# Reading a minibinder interface with a PemK/MazF family toxin

The target is a type II toxin-antitoxin system PemK/MazF family toxin from Nosocomiicoccus, possibly one domain of it: MNMKMQKGIVLDYRKSTKDYINCITLSRYPYFDVKSQKKSFKVRPVLIIGFEKDSFPCDINVLPVSSIQSSKHRHNEYDKQIPVDILNQLGTVLNKTSYIRVHKQSVVSSNDIVNNIGPINLKDISQKFYDEIIEAHKKFYDELFE

The starting design is a 94-residue minibinder: MIKIKYNPETGMFIMEILTKKGYFIRAQTLGRRKKSGKVAIRVWNLNASPDEDPDDLVDYYIVVKPDKKNELKELVKAVLKAAKKIVKEAEKKQ

A model of the two together, with the target as the first chain:
Amino acid sequence: MNMKMQKGIVLDYRKSTKDYINCITLSRYPYFDVKSQKKSFKVRPVLIIGFEKDSFPCDINVLPVSSIQSSKHRHNEYDKQIPVDILNQLGTVLNKTSYIRVHKQSVVSSNDIVNNIGPINLKDISQKFYDEIIEAHKKFYDELFE
Amino acid sequence: MIKIKYNPETGMFIMEILTKKGYFIRAQTLGRRKKSGKVAIRVWNLNASPDEDPDDLVDYYIVVKPDKKNELKELVKAVLKAAKKIVKEAEKKQ
């Protein structure tokens, strides 16, 4: 196998993309690997906040989820720590202190979703926390160029 | 090398640039539901930070207020102009 990352498509392409909005899942996340001189991927958790279109396959707007190992990289306002009670409901994907990075929006392909635990709807777990995430994301986005 | 993805219905735009000087640049439109013209540009310096987490990289921001009929062309031009400036500034730090 020429690829170093597990490939998997766990989204049900017969369903609407709307069924997966607000979900945390695992995704291949692109980076450039200098040793191989190729674009490559890491698997990491993401929060799905939007879709390119109503049907799969498509591109997906995501917010990355990270443990953020160094406090100097953590943003006081836009790195939102996942509360422990919510973290416990997110399974093995998020079993350590984790942050949703609302200021680091990225795009992944639906073909890059790797979901060993199934998509988990964050809004269904805690609408209050989900609303805080979306409000912070909107604040960041709206305040650019003010 | 330049790679572009664009959906005119949603305004979702992604542009990736690999420069000859070893910078990988990824630009994407921001926002959730509406076209704002705001674009984030993320930069890897492949000679200095090859393994750095993409989320820890410097983000640059531009605003592009494109004509609806020329949206793709204007986005591409704006990102190329910004990428040239970003690489020039990064080279001063080396």

The site includes a target strand with the aromatic Tyr29, Tyr31 and Phe32, a basic patch around Arg44, Arg101 and Lys104, the adjoining segment from Gln105 to Val107, and a helix bearing Phe140, Tyr141, Asp142, Leu144 and Phe145. The binder meets it with five strands and their loops, including a long loop between the fourth and fifth strands.

All structures here are computed, and each change in binding is a prediction model's judgment of the interface, not a measurement. Mutations are always in the binder. Each mutant is built on and compared with the baseline, the best design so far.

## The third strand and the long loop

Problem: What follows from Phe24Leu + Arg26Gln + Arg32Lys, all in the third strand?

Solution: The mutant is predicted to be very damaging, and the model cannot place it reliably. In the baseline, Phe24 rests on target Phe32, Arg26 hydrogen-bonds to target Ser106 and the Val107 backbone, and Arg32 bonds to the target Ile49 backbone. Smaller side chains may fall short of these partners, but the effects cannot be separated.

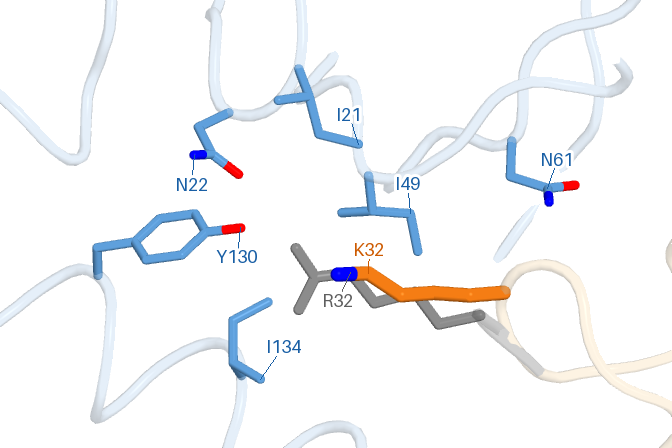
Arg32Lys near target Ile49 and Asn61, with the old side chain gray, the new one orange and target residues blue. The close-ups each come from a single predicted structure, whose polar contacts are dashed; a bond that most other predictions lack is treated as absent in the text.

Problem: How does Ser36Thr + Glu52Gly + Asp59Ser, changing two loops and the fifth strand, compare?

Solution: Predicted affinity is higher, and this mutant becomes the baseline. Position 36 loses its hydrogen bond to target Tyr141, and position 59 its salt bridge to target Lys104. However, Gly52 makes a backbone hydrogen bond to target Lys42, where glutamate had no lasting contact. Binder Arg32 now bonds through its backbone to target Tyr141, and binder Arg33 pairs with target Asp142. Glycine's flexibility may help the loop settle, though no mutation is tested alone.

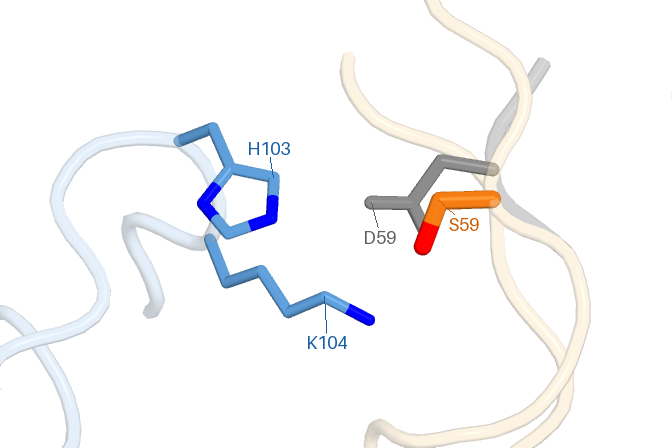
Asp59Ser beside target His103 and Lys104.

Problem: What does Arg26Tyr + Arg33Val do in the third strand?

Solution: The pair is predicted to impair binding severely. Tyr26 only grazes target Val107, whose backbone the arginine bonded. Val33 still packs against target Phe145 but has no charge to offer Asp142. Either lost polar link could contribute.

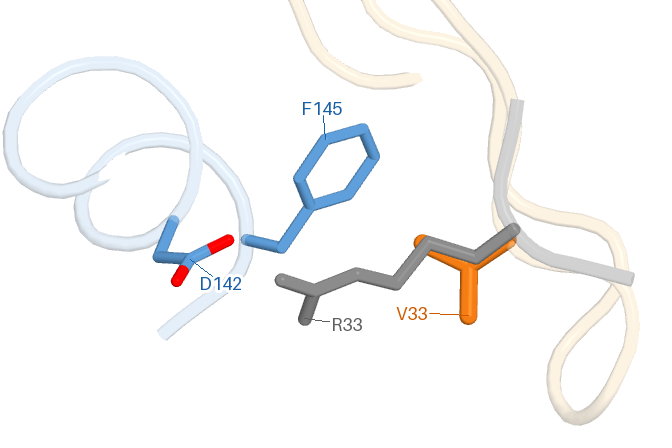
Arg33Val beside target Asp142 and Phe145.

Problem: How does the binder fare with Phe24Glu + Asp53Tyr + Val63Phe, spread over two strands and the long loop?

Solution: It is far less likely to bind, by the model, which finds no convincing arrangement. Phe24 had packed on target Phe32 and Lys39, Asp53 had paired with target Arg44 and Arg101, and Val63 had rested on target Leu144 and Phe145. A charge against an aromatic ring, or extra bulk at either other position, could be responsible.

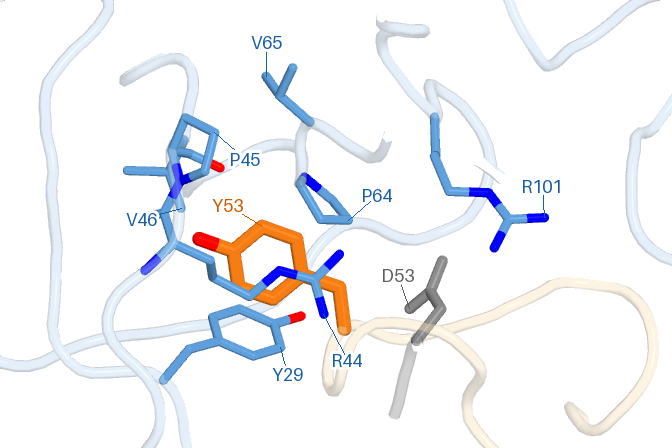
Asp53Tyr, laid onto the earlier design's pose, near target Arg44, Pro64 and Arg101.

## The loop and its neighboring strands

Problem: What happens with Asp53Gly + Tyr61Ser, in the long loop and fifth strand?

Solution: Predicted affinity is lower. Gly53 forms neither arginine salt bridge. Ser61 keeps contact with target Leu144 but lacks tyrosine's packing on Phe140 and its hydrogen bond to the His103 backbone. Serine retains a hydroxyl, yet is presumably too short to put it in the same place.

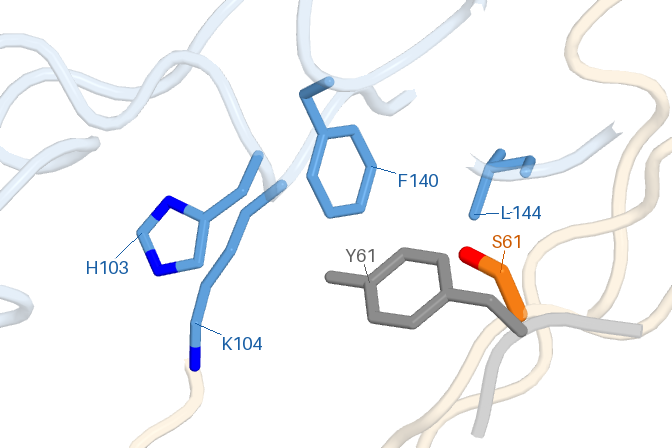
Tyr61Ser near target His103, Phe140 and Leu144.

Problem: What is the effect of Asn45Asp in the fourth strand?

Solution: It is predicted to be harmless, with no clear gain, so the baseline stays. Neither residue holds a steady contact with the target, which may explain why the added charge matters little. Binder Leu46 loses a backbone hydrogen bond to target Phe32 without evident cost.

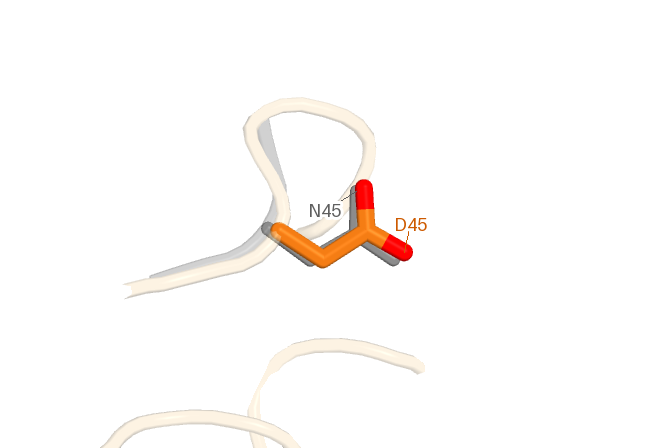
Asn45Asp, with no target residue close enough to be drawn.

Problem: How does Asp53Thr in the long loop turn out?

Solution: The mutation is predicted to be tolerated, leaving the baseline in place. Thr53 merely brushes target Arg44 and Ser66, and both salt bridges are gone. These charge pairs therefore seem dispensable, perhaps because water competes for them. That points to Tyr61Ser in the earlier pair, although glycine need not behave like threonine.

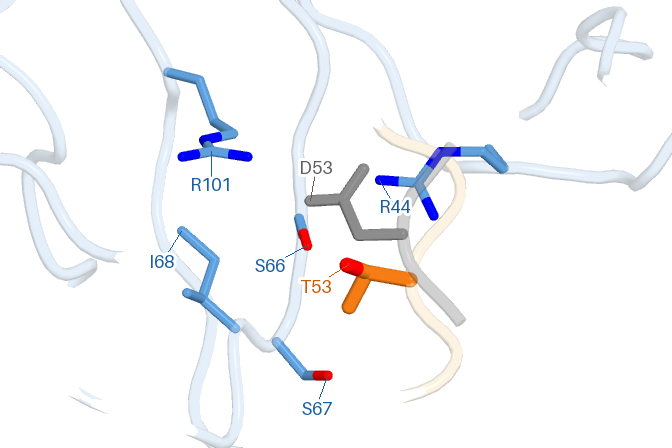
Asp53Thr near target Arg44, Ser66 and Arg101.

Problem: What does Leu30His change in the third strand?

Solution: It is predicted to be harmful. His30 preserves the backbone hydrogen bond and packing with target Gln105, but exchanges contact with target Tyr141 for Phe140 and Leu144. A flat, polar ring plausibly suits this hydrophobic helix face less well than leucine, even while touching more residues.

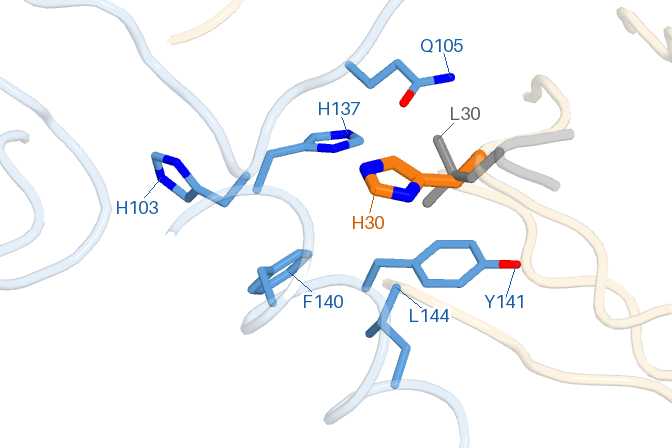
Leu30His among target Gln105, Phe140, Tyr141 and Leu144.

Problem: What comes of Ala40Tyr + Tyr61Ile, in the fourth and fifth strands?

Solution: Predicted affinity is much lower, and no dependable complex emerges. Ala40 had sat against target Phe145, where tyrosine may not fit. Isoleucine at 61 also cannot supply the hydroxyl that bonded to the target His103 backbone. Either mutation might be responsible.

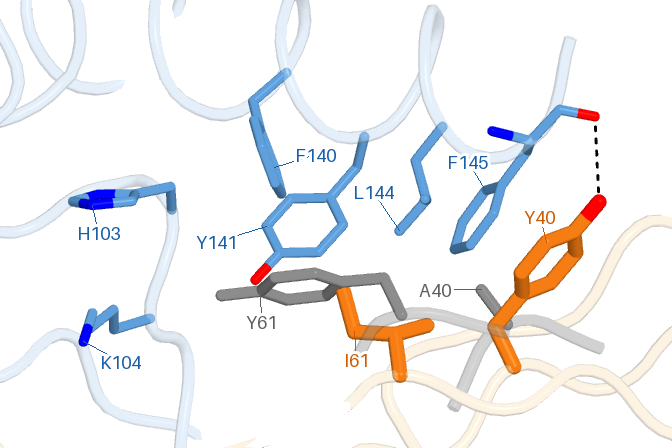
Tyr61Ile + Ala40Tyr near target His103, Phe140, Leu144 and Phe145.

## The strands facing the target's helix

Problem: How does Arg33Ile in the third strand fare?

Solution: This mutant is less likely to bind, by the model. Like valine before it, isoleucine keeps the packing on target Phe145 and loses the salt bridge to Asp142. Because this mutation stands alone, it suggests that hydrophobic contact is not enough here and that arginine's charged tip matters.

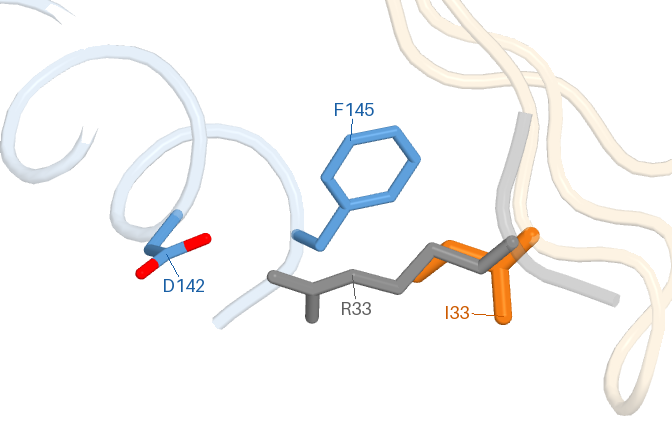
Arg33Ile beside target Asp142 and Phe145.

Problem: What results from Gln28Asn + Arg33Lys in the same strand?

Solution: The combination is predicted to be highly damaging. The binder shifts, and Asn28 packs on target Val107 without glutamine's hydrogen bonds to Ser106 and the Val107 backbone. Lys33, though still positive, holds neither target Asp142 nor Phe145. Binder Arg32 also loses its backbone bond to target Tyr141. Chemically similar replacements can differ in reach and hydrogen-bond geometry.

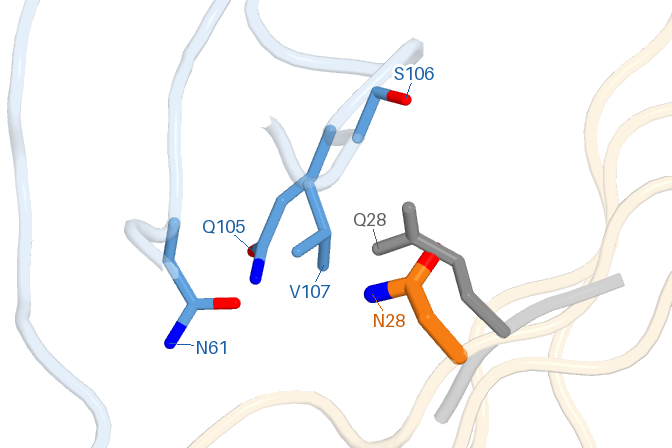
Gln28Asn near target Gln105, Ser106 and Val107.

Problem: What does Phe24Trp + Ala40Tyr do in the third and fourth strands?

Solution: Predicted affinity drops sharply, with the binder's placement left uncertain. Both mutations add bulk at existing contacts, position 24 against target Phe32 and Lys39, and position 40 against target Phe145. Ala40Tyr has now appeared twice with this result, which hints at crowding without isolating it.

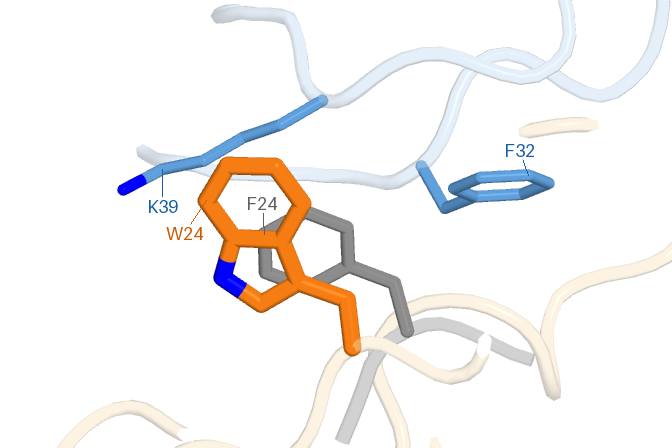
Phe24Trp beside target Phe32 and Lys39.

Problem: And Phe24Leu + Leu30Ala + Arg32Gly, all in the third strand?

Solution: These mutations are predicted to impair binding greatly, again without a trustworthy complex. Smaller residues could weaken the packing of position 24 on target Phe32 and of position 30 on target Tyr141. Arg32 bonded to that tyrosine through its backbone, which glycine retains, but glycine may loosen the strand.

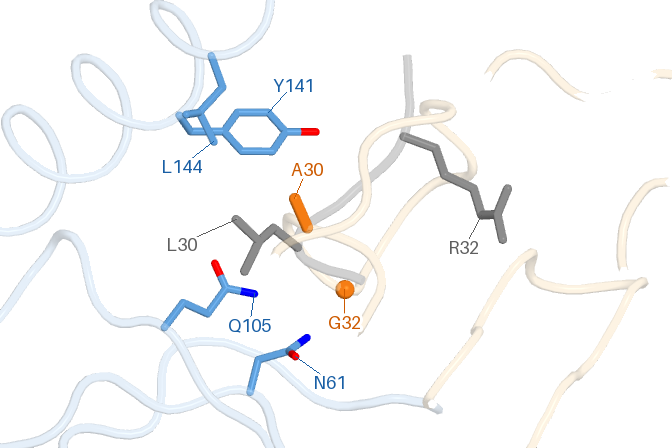
Leu30Ala + Arg32Gly, laid onto the earlier design's pose, near target Gln105, Tyr141 and Leu144.

Problem: How does Lys3Asn + Gln28Asn, in the first and third strands, compare?

Solution: The pair is predicted to be advantageous and becomes the baseline. Position 3 has no lasting target contact before or after. Asn28 gives up glutamine's hydrogen bonds but packs on target Ser106 and Val107, while binder Arg26 gains a hydrogen bond to Ser106 and packing on target Pro30. The shorter amide may make room for that arginine, though neither mutation is isolated. Since Asn28 is acceptable here, Arg33Lys is the likelier cause of the earlier loss.

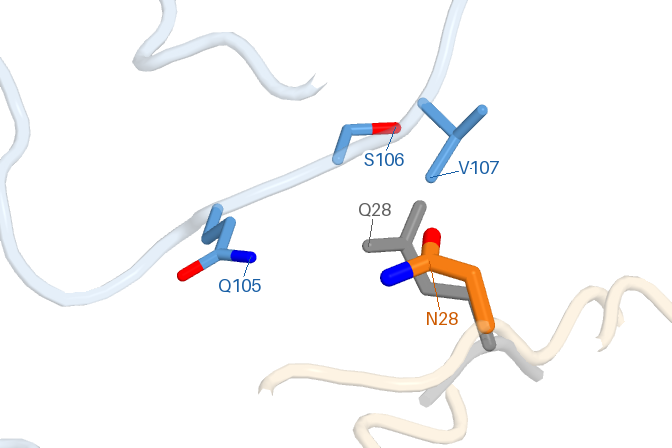
Gln28Asn beside target Gln105, Ser106 and Val107.

Problem: What follows from Leu30Thr + Asn47Ile, in the third strand and long loop?

Solution: The model makes this mutant less likely to bind. Thr30 keeps leucine's contacts with target Gln105 and Tyr141, though it offers less hydrophobic surface. Ile47 only skims target Phe32, against which asparagine packed, and binder Arg32 loses its backbone bond to target Tyr141. Either end of the interface could account for the decline.

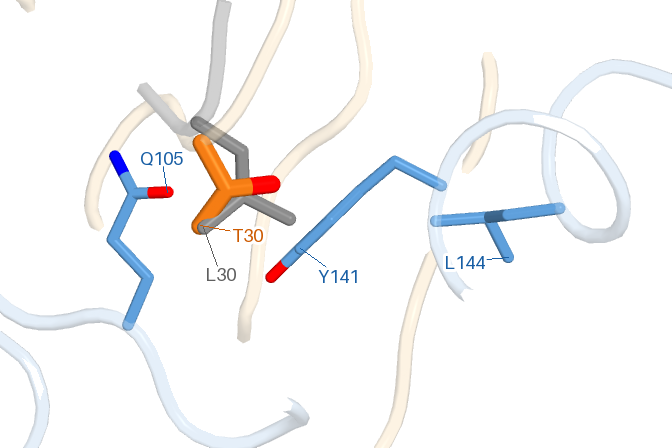
Leu30Thr near target Gln105, Tyr141 and Leu144.

Problem: What is the effect of Arg33Met + Ala40Leu + Asp55Glu, in two strands and the long loop?

Solution: The set is predicted to be very harmful. Leu40 reaches target Tyr141 and Leu144 as well as Phe145, and Glu55 adds a hydrogen bond to target Tyr29 and packing on Tyr29 and Pro64. Yet Met33 cannot pair with target Asp142, and binder Lys38 and Val63 lose packing on target Phe145 and Leu144, respectively. The larger residue at 40 may displace its neighbors, so added contacts need not mean a better fit.

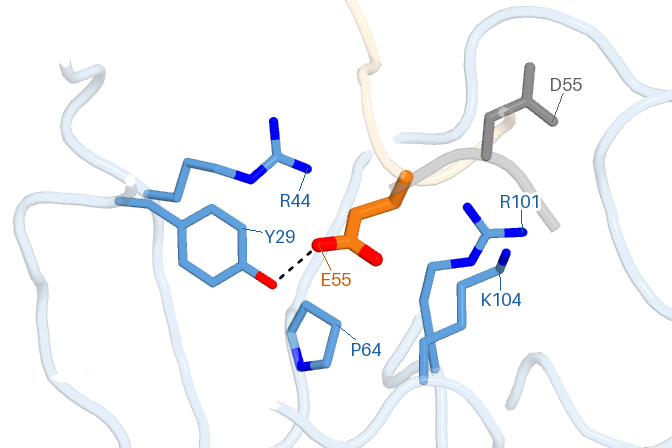
Asp55Glu near target Tyr29, Pro64 and Lys104.

## The long loop and the fourth strand

Problem: What does Leu57Gly do in the long loop?

Solution: It is predicted to improve binding and is carried forward as the baseline. Leu57 had no steady target contact, and Gly57 just brushes target Lys104. The gains lie elsewhere in the loop: binder Ala48 forms a backbone-to-backbone hydrogen bond with target Val34, and binder Pro50 packs on target Asp33 and bonds through its backbone to Lys42. Glycine probably lets the loop lie closer, outweighing contacts lost by binder Arg26 and Arg42.

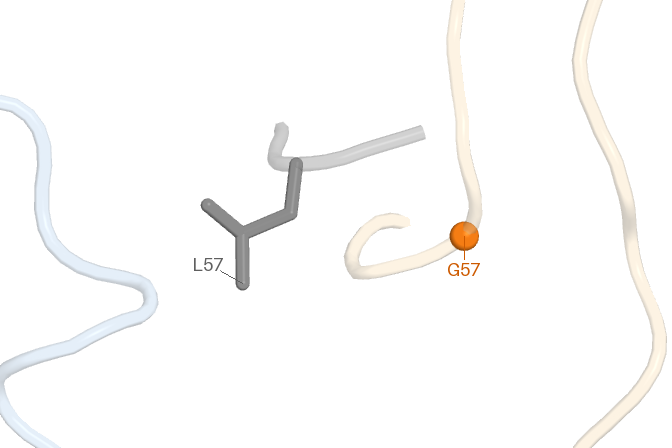
Leu57Gly, with the old binder laid onto the new pose and no target residue close enough to be drawn.

Problem: How does Lys38Met in the fourth strand fare?

Solution: Predicted affinity is far lower. Methionine keeps lysine's packing on target Phe145 and adds Tyr141, but the binder shifts. Binder Arg33 loses both target Asp142 and Phe145, and binder Arg32 loses its backbone bond to target Tyr141. The more hydrophobic side chain may favor a position that sacrifices those links.

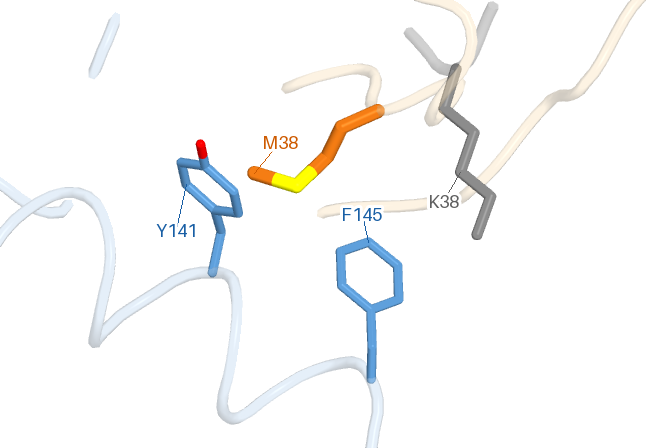
Lys38Met near target Tyr141 and Phe145, with the old binder laid onto the new pose.

Problem: What happens with Arg42Leu in the same strand?

Solution: The mutation is predicted to be damaging. Leucine still packs on target Lys104 and removes a close pair of positive charges, but cannot make arginine's hydrogen bond to that residue's backbone. Binder Arg26 and Trp44 also lose their contacts with target Ser106. The hydrogen bond and its surrounding contacts seem worth more than relief from repulsion.

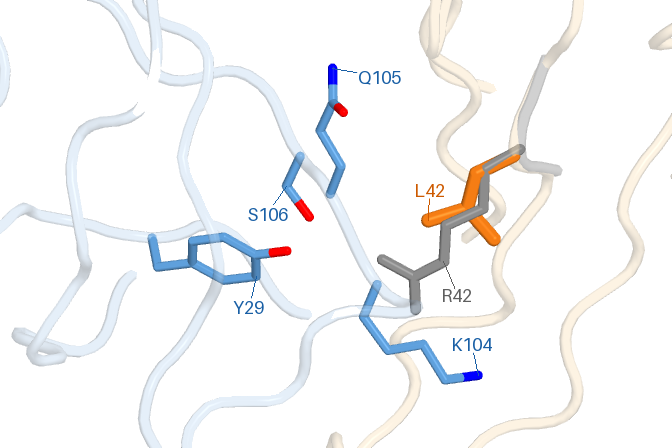
Arg42Leu near target Tyr29, Lys104 and Ser106.

## What the target wants

The best design carries Lys3Asn + Gln28Asn + Ser36Thr + Glu52Gly + Leu57Gly + Asp59Ser. It has a confidently modelled interface and is predicted to bind far better than the start: MINIKYNPETGMFIMEILTKKGYFIRANTLGRRKKTGKVAIRVWNLNASPDGDPDDGVSYYIVVKPDKKNELKELVKAVLKAAKKIVKEAEKKQ

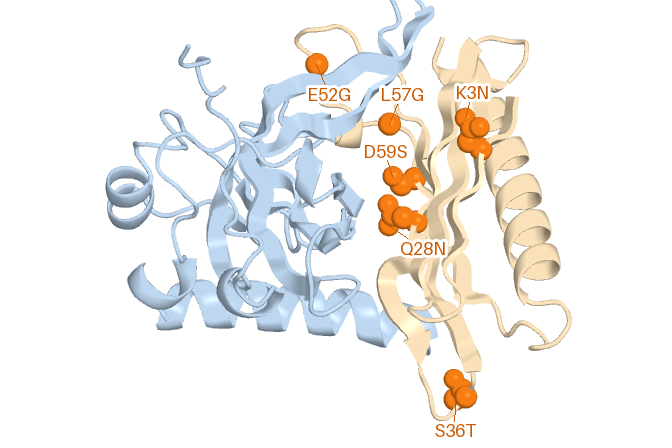
The final complex, with the target pale blue, the binder pale orange and side chains that differ from the start as orange spheres.

At the target's helix, the predictions favor binder Leu30 against Tyr141, arginine at 33 to span Asp142 and Phe145, and lysine over methionine at 38. Single mutations support each choice. Combined mutations suggest, less firmly, keeping a small Ala40 against target Phe145 and an aromatic Tyr61 against target Phe140 and Leu144.

Along target Lys104 to Val107, they favor long hydrogen-bond donors that reach the backbone: binder Arg42 and, probably, Arg26, with asparagine acceptable at 28. Binder Phe24 appears to suit target Phe32, although it is never changed alone.

In the long loop, they favor glycine at 57, and possibly 52, with backbone hydrogen bonds to target Phe32, Val34 and Lys42. Binder positions 45 and 53 tolerate a change in charge.

The modelled results argue against replacing binder Arg33, Lys38 or Arg42 with hydrophobic residues, adding bulk at 40, or making position 30 polar. Above all, they favor preserving the links that seat the binder against the helix over adding contacts that disturb them.